Designing a nanobody against ribosomal protein uL29

The surface this nanobody covers is largely helical, a strip of small and hydrophobic side chains bordered by lysines and arginines. It belongs to the large ribosomal subunit protein uL29 from Sulfolobaceae. Every structure and binding effect described here comes from computation, with no experiment behind it.

The target sequence: MTLKAKEIEKMEIEEIDKKINELQMELLKLRLQSKIGTLKNTASIRNTKKDIARLLTIKIRKEREKPSSANSNKT

The starting nanobody: QVQLVETGGGLVQAGGSLRLSCAASGNTDSLDTLGWYRQAPGKQRELVAAINSDGDTSYADSVQGRFTISRDNAKNAVYLQMNSLTPEDTAVYFCNALRFNIGGPITYDDYWGQGTQVTVSS

Predicted complex (target, then binder):
């Protein structure tokens, strides 16, 4: 099931991070299934990556909409 | 590395139209999200429109219905058609590209153009 951008827009950043973590675990499972030859739907890896990418796109936008900083804190 | 070059900015009267173009060159494989941001004087940079690799679009509420984003994957280009412009649309418009690295720890590459000035006079 592909996540819709309008639904992600409503999420807090913490909720987005939690969903990303869930999808990373799913992606690990799918990659293992592919490696051992039991993965039936090979498009599922690509679709999961795309869901993660959509979540990241909106997360990064929300982070950029916060008040500007004179210098970035790179930690 | 990816270079982004914006064109199409300028001065236009309220109610007019402009089309912005952004050409990407370099290692453009697997760019995930292309978009346009804008920054007016004294304000923070805000998203105007974004389009992902599947063609799904999103728009800021303030531009919904007036602006249209599109991409041409064969030319590695993204476009922003801006109609019904108002003075509130005056800003520097930046092209942005994101590439996500999703194989281990998630990282991303973030690319920006130099910006093009759009000025809408009343």
């Amino acid at each position: 099931m592909t996540l819709k951008a309008k639904e992600i827009e409503k999420m807090e950043i913490e909720e987005i991070d939690k969903k990303i973590n869930e999808l990373q675990m799913e992606l690990l499972k799918l990659r293992l299934q592919s490696k051992i030859g039991t993965l039936k739907n090979t498009a599922s890896i690509r679709n999961t990556k795309k869901d993660i990418a959509r979540l990241l796109t909106i997360k990064i936008r929300k982070e950029r909409e916060k008040p500007s900083s004179a210098n970035s804190n790179k930690t | 590395q990816v270079q982004l070059v914006e064109t199409g900015g300028g001065l236009v009267q309220a109610g007019g139209s402009l089309r912005l173009s952004c050409a990407a060159s370099g290692n453009t494989d697997s760019l995930d999200t292309l978009g346009w941001y804008r920054q007016a004087p004294g304000k923070q940079r805000e998203l105007v429109a974004a389009i992902n690799s599947d063609g799904d679009t999103s728009y800021a509420d303030s531009v919904q219905g007036r602006f249209t984003i599109s991409r041409d994957n064969a030319k590695n280009a993204v476009y922003l058609q801006m109609n019904s412009l108002t003075p509130e649309d005056t800003a520097v418009y930046f092209c942005n590209a994101l590439r996500f690295n999703i194989g281990g720890p998630i990282t991303y590459d973030d690319y920006w153009g130099q910006g093009t000035q759009v000025t809408v006079s009343s």

Residues are numbered sequentially along each chain, not by an antibody scheme. Every swap is in the binder, and each candidate is compared with the parent sequence, the best design so far.

What verdict would you give Ile102→Gln with Tyr108→Trp, both in CDR3? Unfavourable: predicted binding goes down. In the parent, Ile102 rests against the target's Ile52 and Ala53, and Tyr108 against its Ile60. The candidate cannot be placed reliably. Polar glutamine may suit that greasy patch poorly, but the bulkier tryptophan could also be responsible.

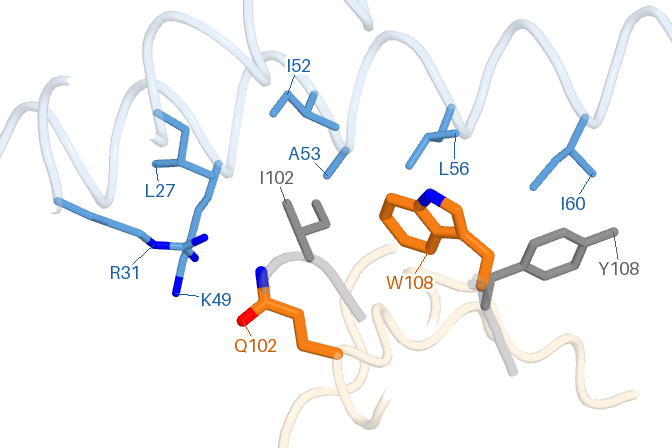
Ile102→Gln and Tyr108→Trp overlaid on the parent's pose near target Ile52, Ala53 and Ile60, with old side chains gray, new ones orange and target residues blue. Dashes in these pictures mark polar contacts in a single prediction; some don't hold up in repeat predictions, and the text doesn't count them.

Should we prioritize Tyr108→Gly? No, binding is expected to fall. Glycine removes the ring that covers target Ile60, and no dependable complex emerges. Lost hydrophobic contact and a floppier loop are both plausible causes.

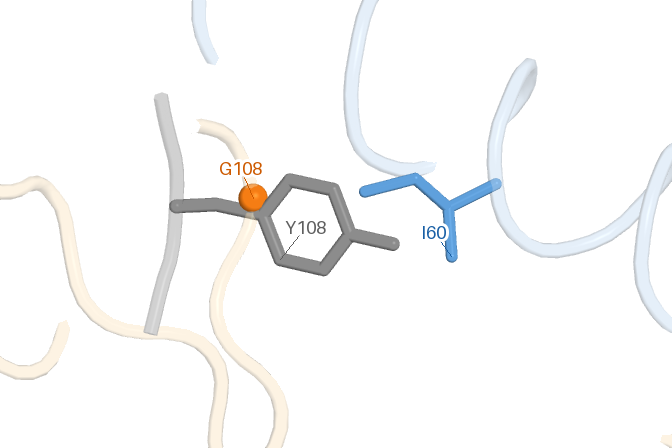
Tyr108→Gly overlaid on the parent's pose beside target Ile60.

What does Ile102→Lys with Gly104→Ser do to affinity? It lowers it, in the model. Binder Gly104 only grazes target Gln24, while lysine brings a positive charge to a hydrophobic contact near the target's Arg31 and Lys49. Repulsion is a reasonable guess, though the pose is uncertain and the swaps are not separated.

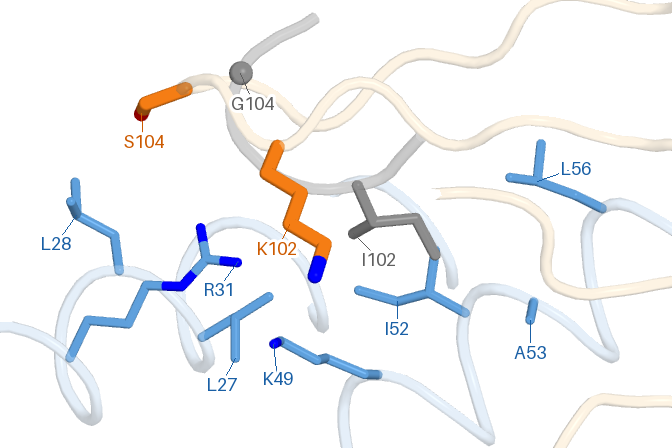
Ile102→Lys and Gly104→Ser near target Arg31, Lys49, Ile52 and Ala53.

What is the binding outcome of Phe100→Trp with Tyr108→Trp? A predicted reduction. Phe100, in CDR3, spreads over target Ala53, Leu56, Thr57 and Ile60, the last shared with Tyr108. Enlarging both rings may crowd this strip, but there is no trustworthy pose to confirm it.

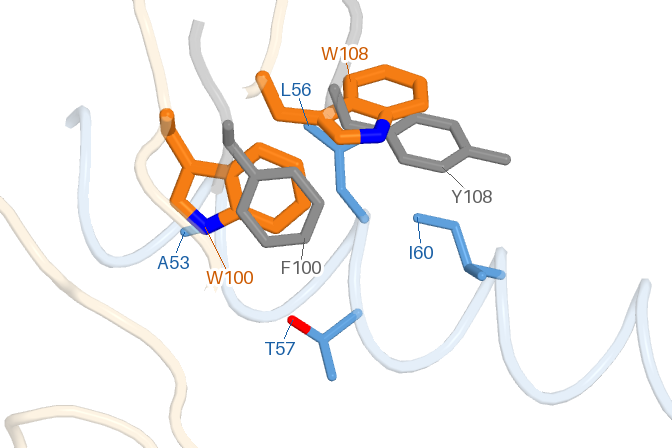
Phe100→Trp and Tyr108→Trp with target Ala53, Leu56, Thr57 and Ile60.

How would you judge Asn96→Tyr, at the base of CDR3? Unfavourably, as computed binding drops. Asn96 hydrogen-bonds to target Arg64, which the binder's Tyr37, Asp110 and Trp112 also surround. The candidate finds no convincing placement, perhaps because that cluster has little room for a ring.

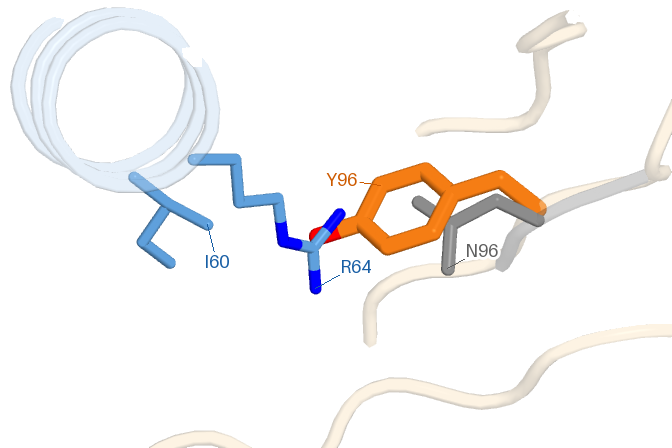
Asn96→Tyr overlaid on the parent's pose near target Ile60 and Arg64.

Does Asn96→Trp with Gly104→His deserve priority? No, modelled binding falls. A large ring again replaces the amide that bonds to target Arg64, and the pose is again unresolved. That fits crowding at position 96, although the histidine's share is unknown.

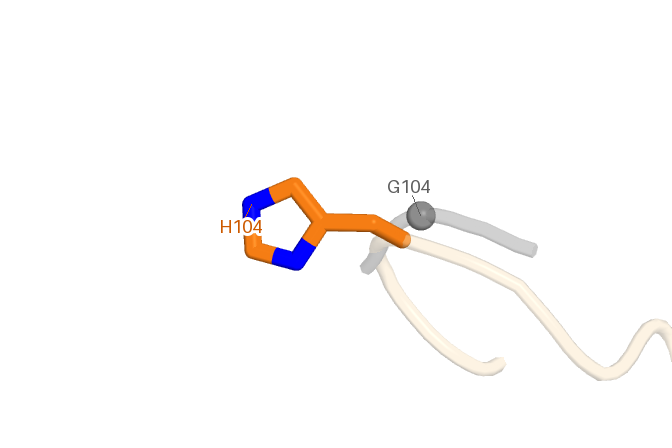
Gly104→His, with no target residue close enough to be drawn.

How does affinity respond to Leu98→Ile with Tyr108→Asp? It is predicted to decrease. Both original CDR3 side chains lean on target Ile60. Isoleucine branches closer to the backbone, and aspartate offers charge in place of a ring. Either might spoil the fit, and the model settles on no clear arrangement.

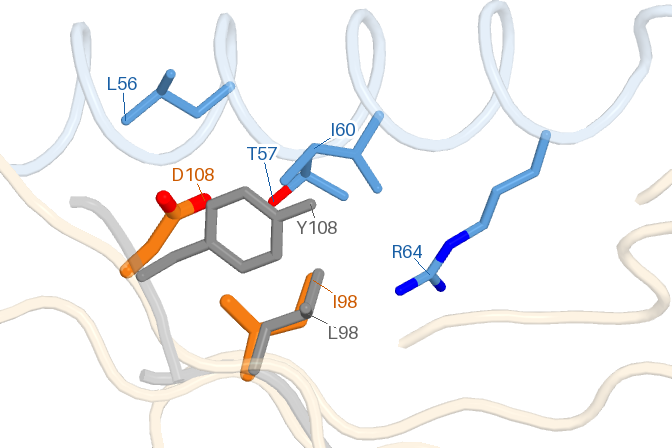
Leu98→Ile and Tyr108→Asp overlaid on the parent's pose near target Leu56, Thr57, Ile60 and Arg64.

What comes of Thr33→Asp with Gly104→Trp? A predicted improvement. Thr33, in CDR1, hydrogen-bonds to target Thr57, whereas aspartate forms a salt bridge with target Arg61. Tryptophan lies across the target's Gln24, Met25 and Leu28, where glycine offered almost nothing. Nearby, binder Ile102 trades target Ala53 for Lys49, and binder Gly103 gains a backbone hydrogen bond to target Gln24. Charge pairing and added surface could each help, and both swaps enter the parent sequence.

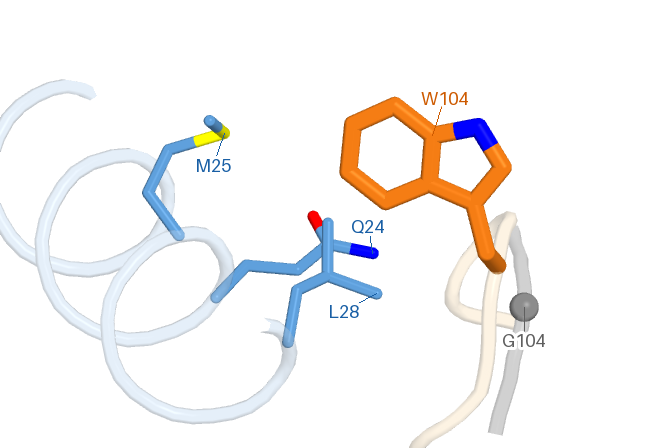
Gly104→Trp with target Gln24, Met25 and Leu28.

What is your verdict on Tyr108→Ala with Asp110→Thr? Strongly unfavourable: predicted binding drops steeply. The pair removes both the ring over target Ile60 and the acid that forms a salt bridge with target Arg64. No credible pose remains, and we cannot apportion the loss.

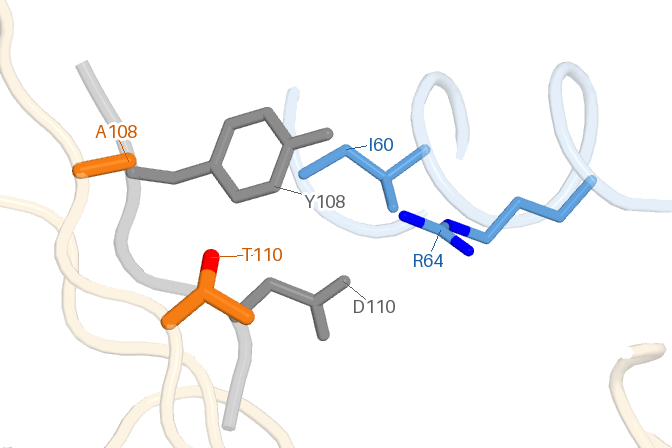
Tyr108→Ala and Asp110→Thr near target Ile60 and Arg64.

Would you prioritize Phe100→Gln with Gly103→Val? No, binding is expected to fall sharply. Glutamine puts a polar group where phenylalanine covers target Ala53, Leu56 and Ile60. Valine may restrict the backbone through which Gly103 bonds to target Gln24. With the placement uncertain, both explanations stay tentative.

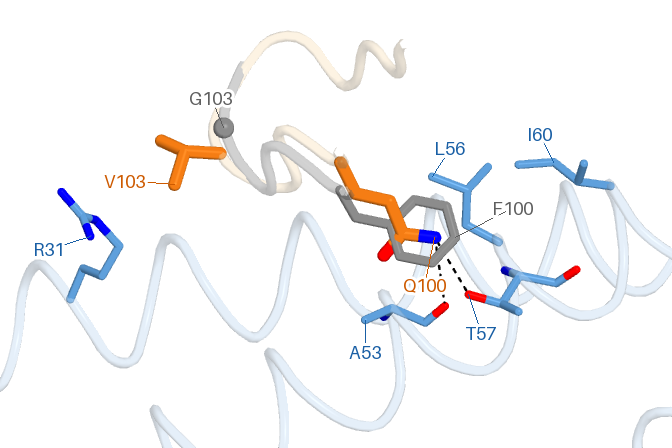
Phe100→Gln and Gly103→Val near target Arg31, Ala53, Leu56, Thr57 and Ile60.

What does Phe100→Val do to affinity? It raises it, according to the prediction. Valine keeps target Ala53 and Leu56 but no longer reaches Ile60. Elsewhere, binder Ala50 meets target Arg61, Asp56 meets target Ala5, and Leu98 meets target Thr57. Binder Asp54 loses its salt bridge to target Lys50, and Ile106 leaves target Leu56. A compact hydrophobic side chain seems to let the binder settle differently, and valine is carried forward.

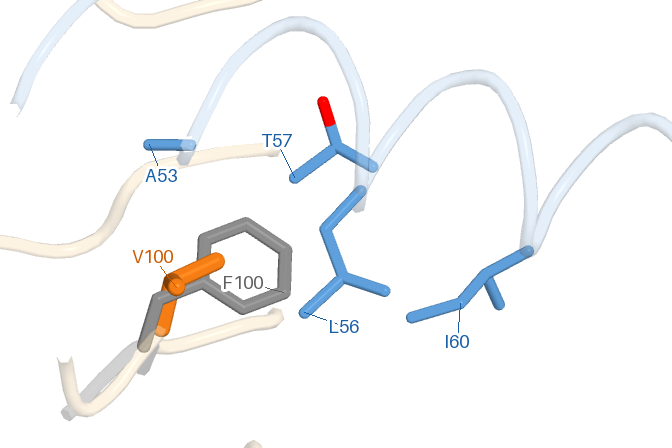
Phe100→Val with target Ala53, Leu56, Thr57 and Ile60.

What is the outcome of Gly103→Pro? A reduction in computed binding. Glycine's backbone hydrogen bond to target Gln24 gives way to a glancing touch. Proline lacks an amide hydrogen and stiffens the loop, either of which could explain this.

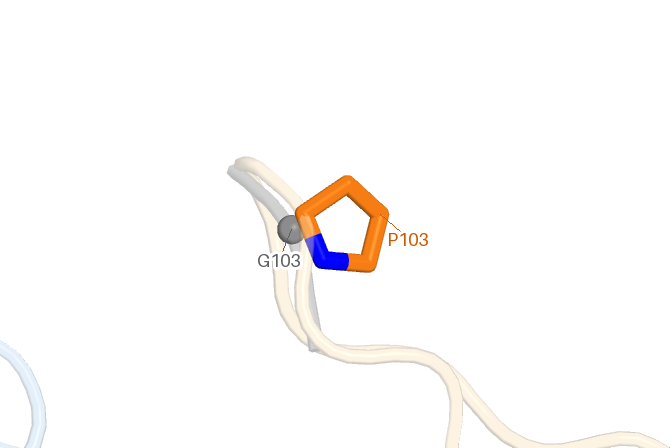
Gly103→Pro, with no target residue near enough to appear.

How would you rate Tyr108→Glu? Very unfavourably, with predicted binding far lower. The tyrosine now covers target Leu56 as well as Ile60, and glutamate yields no reliable complex. However basic the target is overall, this spot appears to need a broad nonpolar surface.

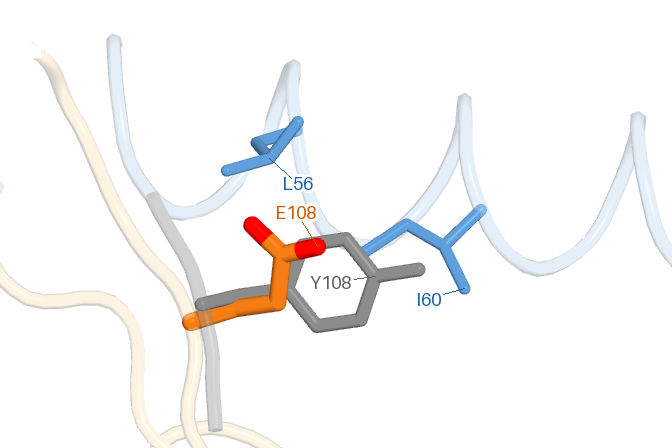
Tyr108→Glu beside target Leu56 and Ile60.

Should Asp32→Thr with Ile106→Val be a priority? No, modelled binding falls a long way. In CDR3, isoleucine touches target Gln24, while valine also reaches Ile20 and Ile52 and adds a backbone bond to Gln24. In CDR1, however, threonine loses aspartate's contact with target Ala53. The binder's Asp33 and Ala50 also release target Arg61, and its Asp56 leaves target Ala5. Local gains apparently fail to cover losses across the interface.

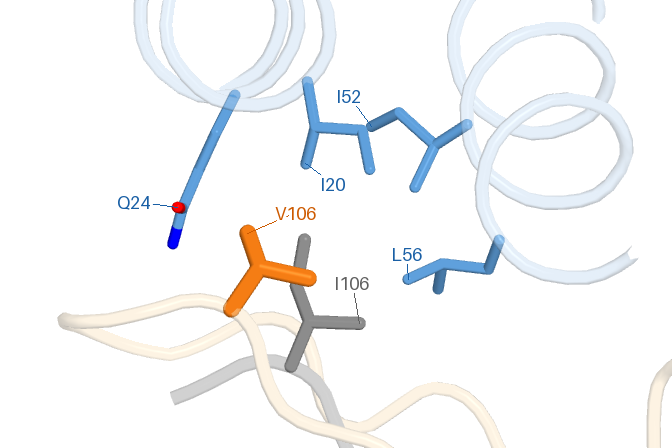
Ile106→Val among target Ile20, Gln24, Ile52 and Leu56.

What happens to affinity with Asp33→Ser and Tyr108→Leu? It is predicted to drop greatly. Serine stays against target Thr57 but forfeits the salt bridge to Arg61. Leucine keeps tyrosine's partners, target Leu56 and Ile60, and binder Trp112 gains contact with target Arg64. The missing bridge is the visible suspect, but leucine's smaller surface may matter too.

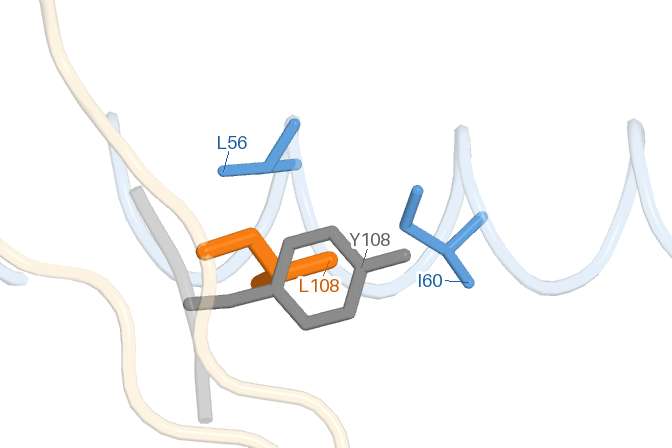
Tyr108→Leu against target Leu56 and Ile60.

What results from Asp56→Glu with Ser58→Lys, both in CDR2? An improvement in predicted binding. Glutamate keeps aspartate's contact with target Ala5, hydrogen-bonds to that residue's backbone and forms a salt bridge with target Arg54. Serine only brushes target Glu9 and Arg61, whereas lysine makes a salt bridge with Glu9. Binder Asp54 also regains target Lys50. Longer side chains probably bring opposite charges within reach, and the two swaps join the parent sequence together.

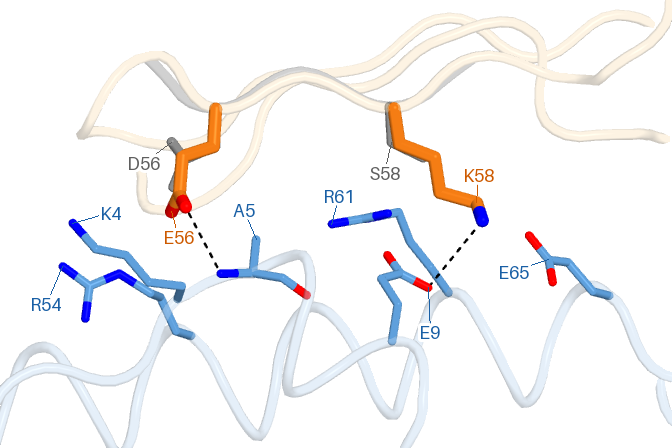
Asp56→Glu and Ser58→Lys near target Ala5, Glu9, Arg54 and Arg61.

What verdict fits Ile102→Asn with Asp110→Phe? A strongly unfavourable one, as computed binding plunges. The swaps remove a hydrophobic contact with target Lys49 and Ile52 and the salt bridge to target Arg64. Without a dependable pose, either could be the cause.

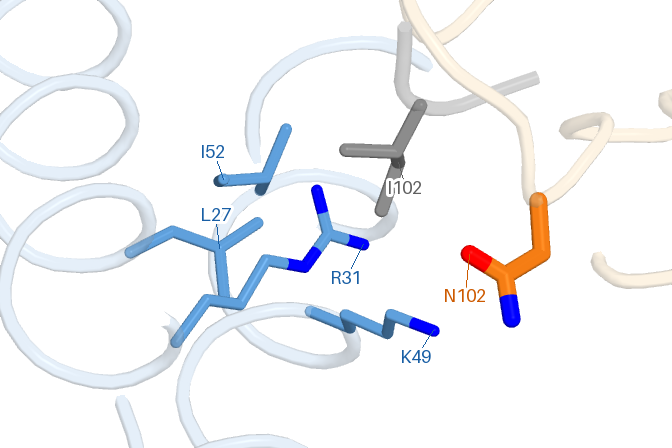
Ile102→Asn overlaid on the parent's pose near target Leu27, Arg31, Lys49 and Ile52.

Is Ile106→His worth prioritizing? No, binding is expected to fall heavily. Where isoleucine rests against target Gln24, histidine hydrogen-bonds to it and touches target Leu56. Meanwhile binder Tyr108 loses Leu56, and binder Asp32 loses target Ala53. The ring may displace its neighbours, though these contacts hardly explain so large a drop.

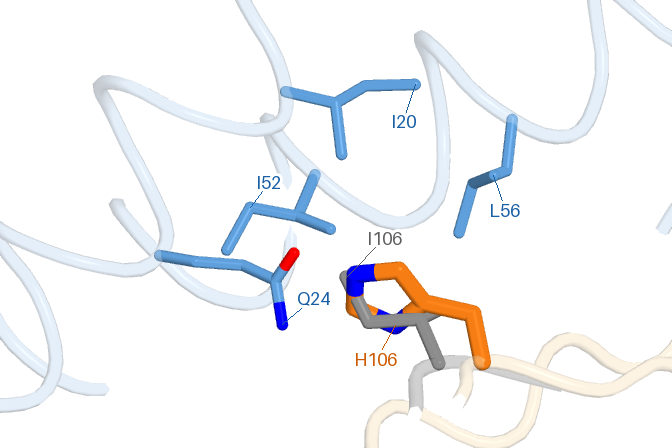
Ile106→His among target Ile20, Gln24, Ile52 and Leu56.

What does Val100→Phe do to affinity? It lowers it greatly, in the model. The ring adds target Thr57 and Ile60 to valine's contacts, while binder Lys58 gains target Arg61 and Ile106 gains target Leu56. Yet binder Asp32 leaves target Ala53, Ala50 leaves target Arg61, and Glu56 loses its bond to the backbone of target Ala5. Bulk here seems to unseat parts of CDR1 and CDR2.

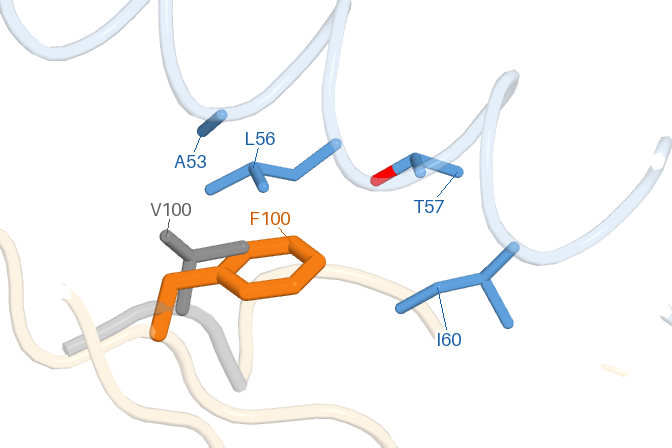
Val100→Phe with target Ala53, Leu56, Thr57 and Ile60.

The best design overall carries Thr33→Asp, Asp56→Glu, Ser58→Lys, Phe100→Val and Gly104→Trp. It is predicted to bind far better than the start, with a confidently modelled interface.

Its sequence: QVQLVETGGGLVQAGGSLRLSCAASGNTDSLDDLGWYRQAPGKQRELVAAINSDGETKYADSVQGRFTISRDNAKNAVYLQMNSLTPEDTAVYFCNALRVNIGWPITYDDYWGQGTQVTVSS

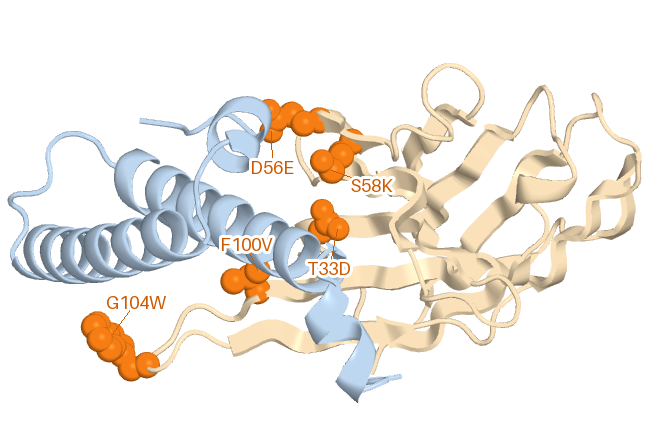
The final complex, with the target pale blue, the binder pale orange and side chains that differ from the start as orange spheres.

So what does this target want? Along its hydrophobic strip, the predictions favor a compact binder Val100 over target Ala53 and Leu56, flanked by Leu98, Ile102 and the ring of Tyr108. Around target Gln24, they favor flexible Gly103, broad Trp104 and aliphatic Ile106.

At the borders, they favor matched charges: binder Asp33 with target Arg61, Asp54 with target Lys50 and Arg54, Glu56 with target Arg54, and Lys58 with target Glu9. Target Arg64 is held by the binder's Asn96 and Asp110, with framework Tyr37 and Trp112. The swaps at 33, 56, 58 and 104 succeed only as tested pairs, so their individual worth is uncertain.

The predictions argue against rings at binder positions 96 and 100, proline at 103, histidine at 106, and glycine or an acid at 108. Polar replacements at 102 and removal of Asp110 also fare poorly, though always alongside another swap. Extra contacts at one position are not enough when the rest of the interface loosens.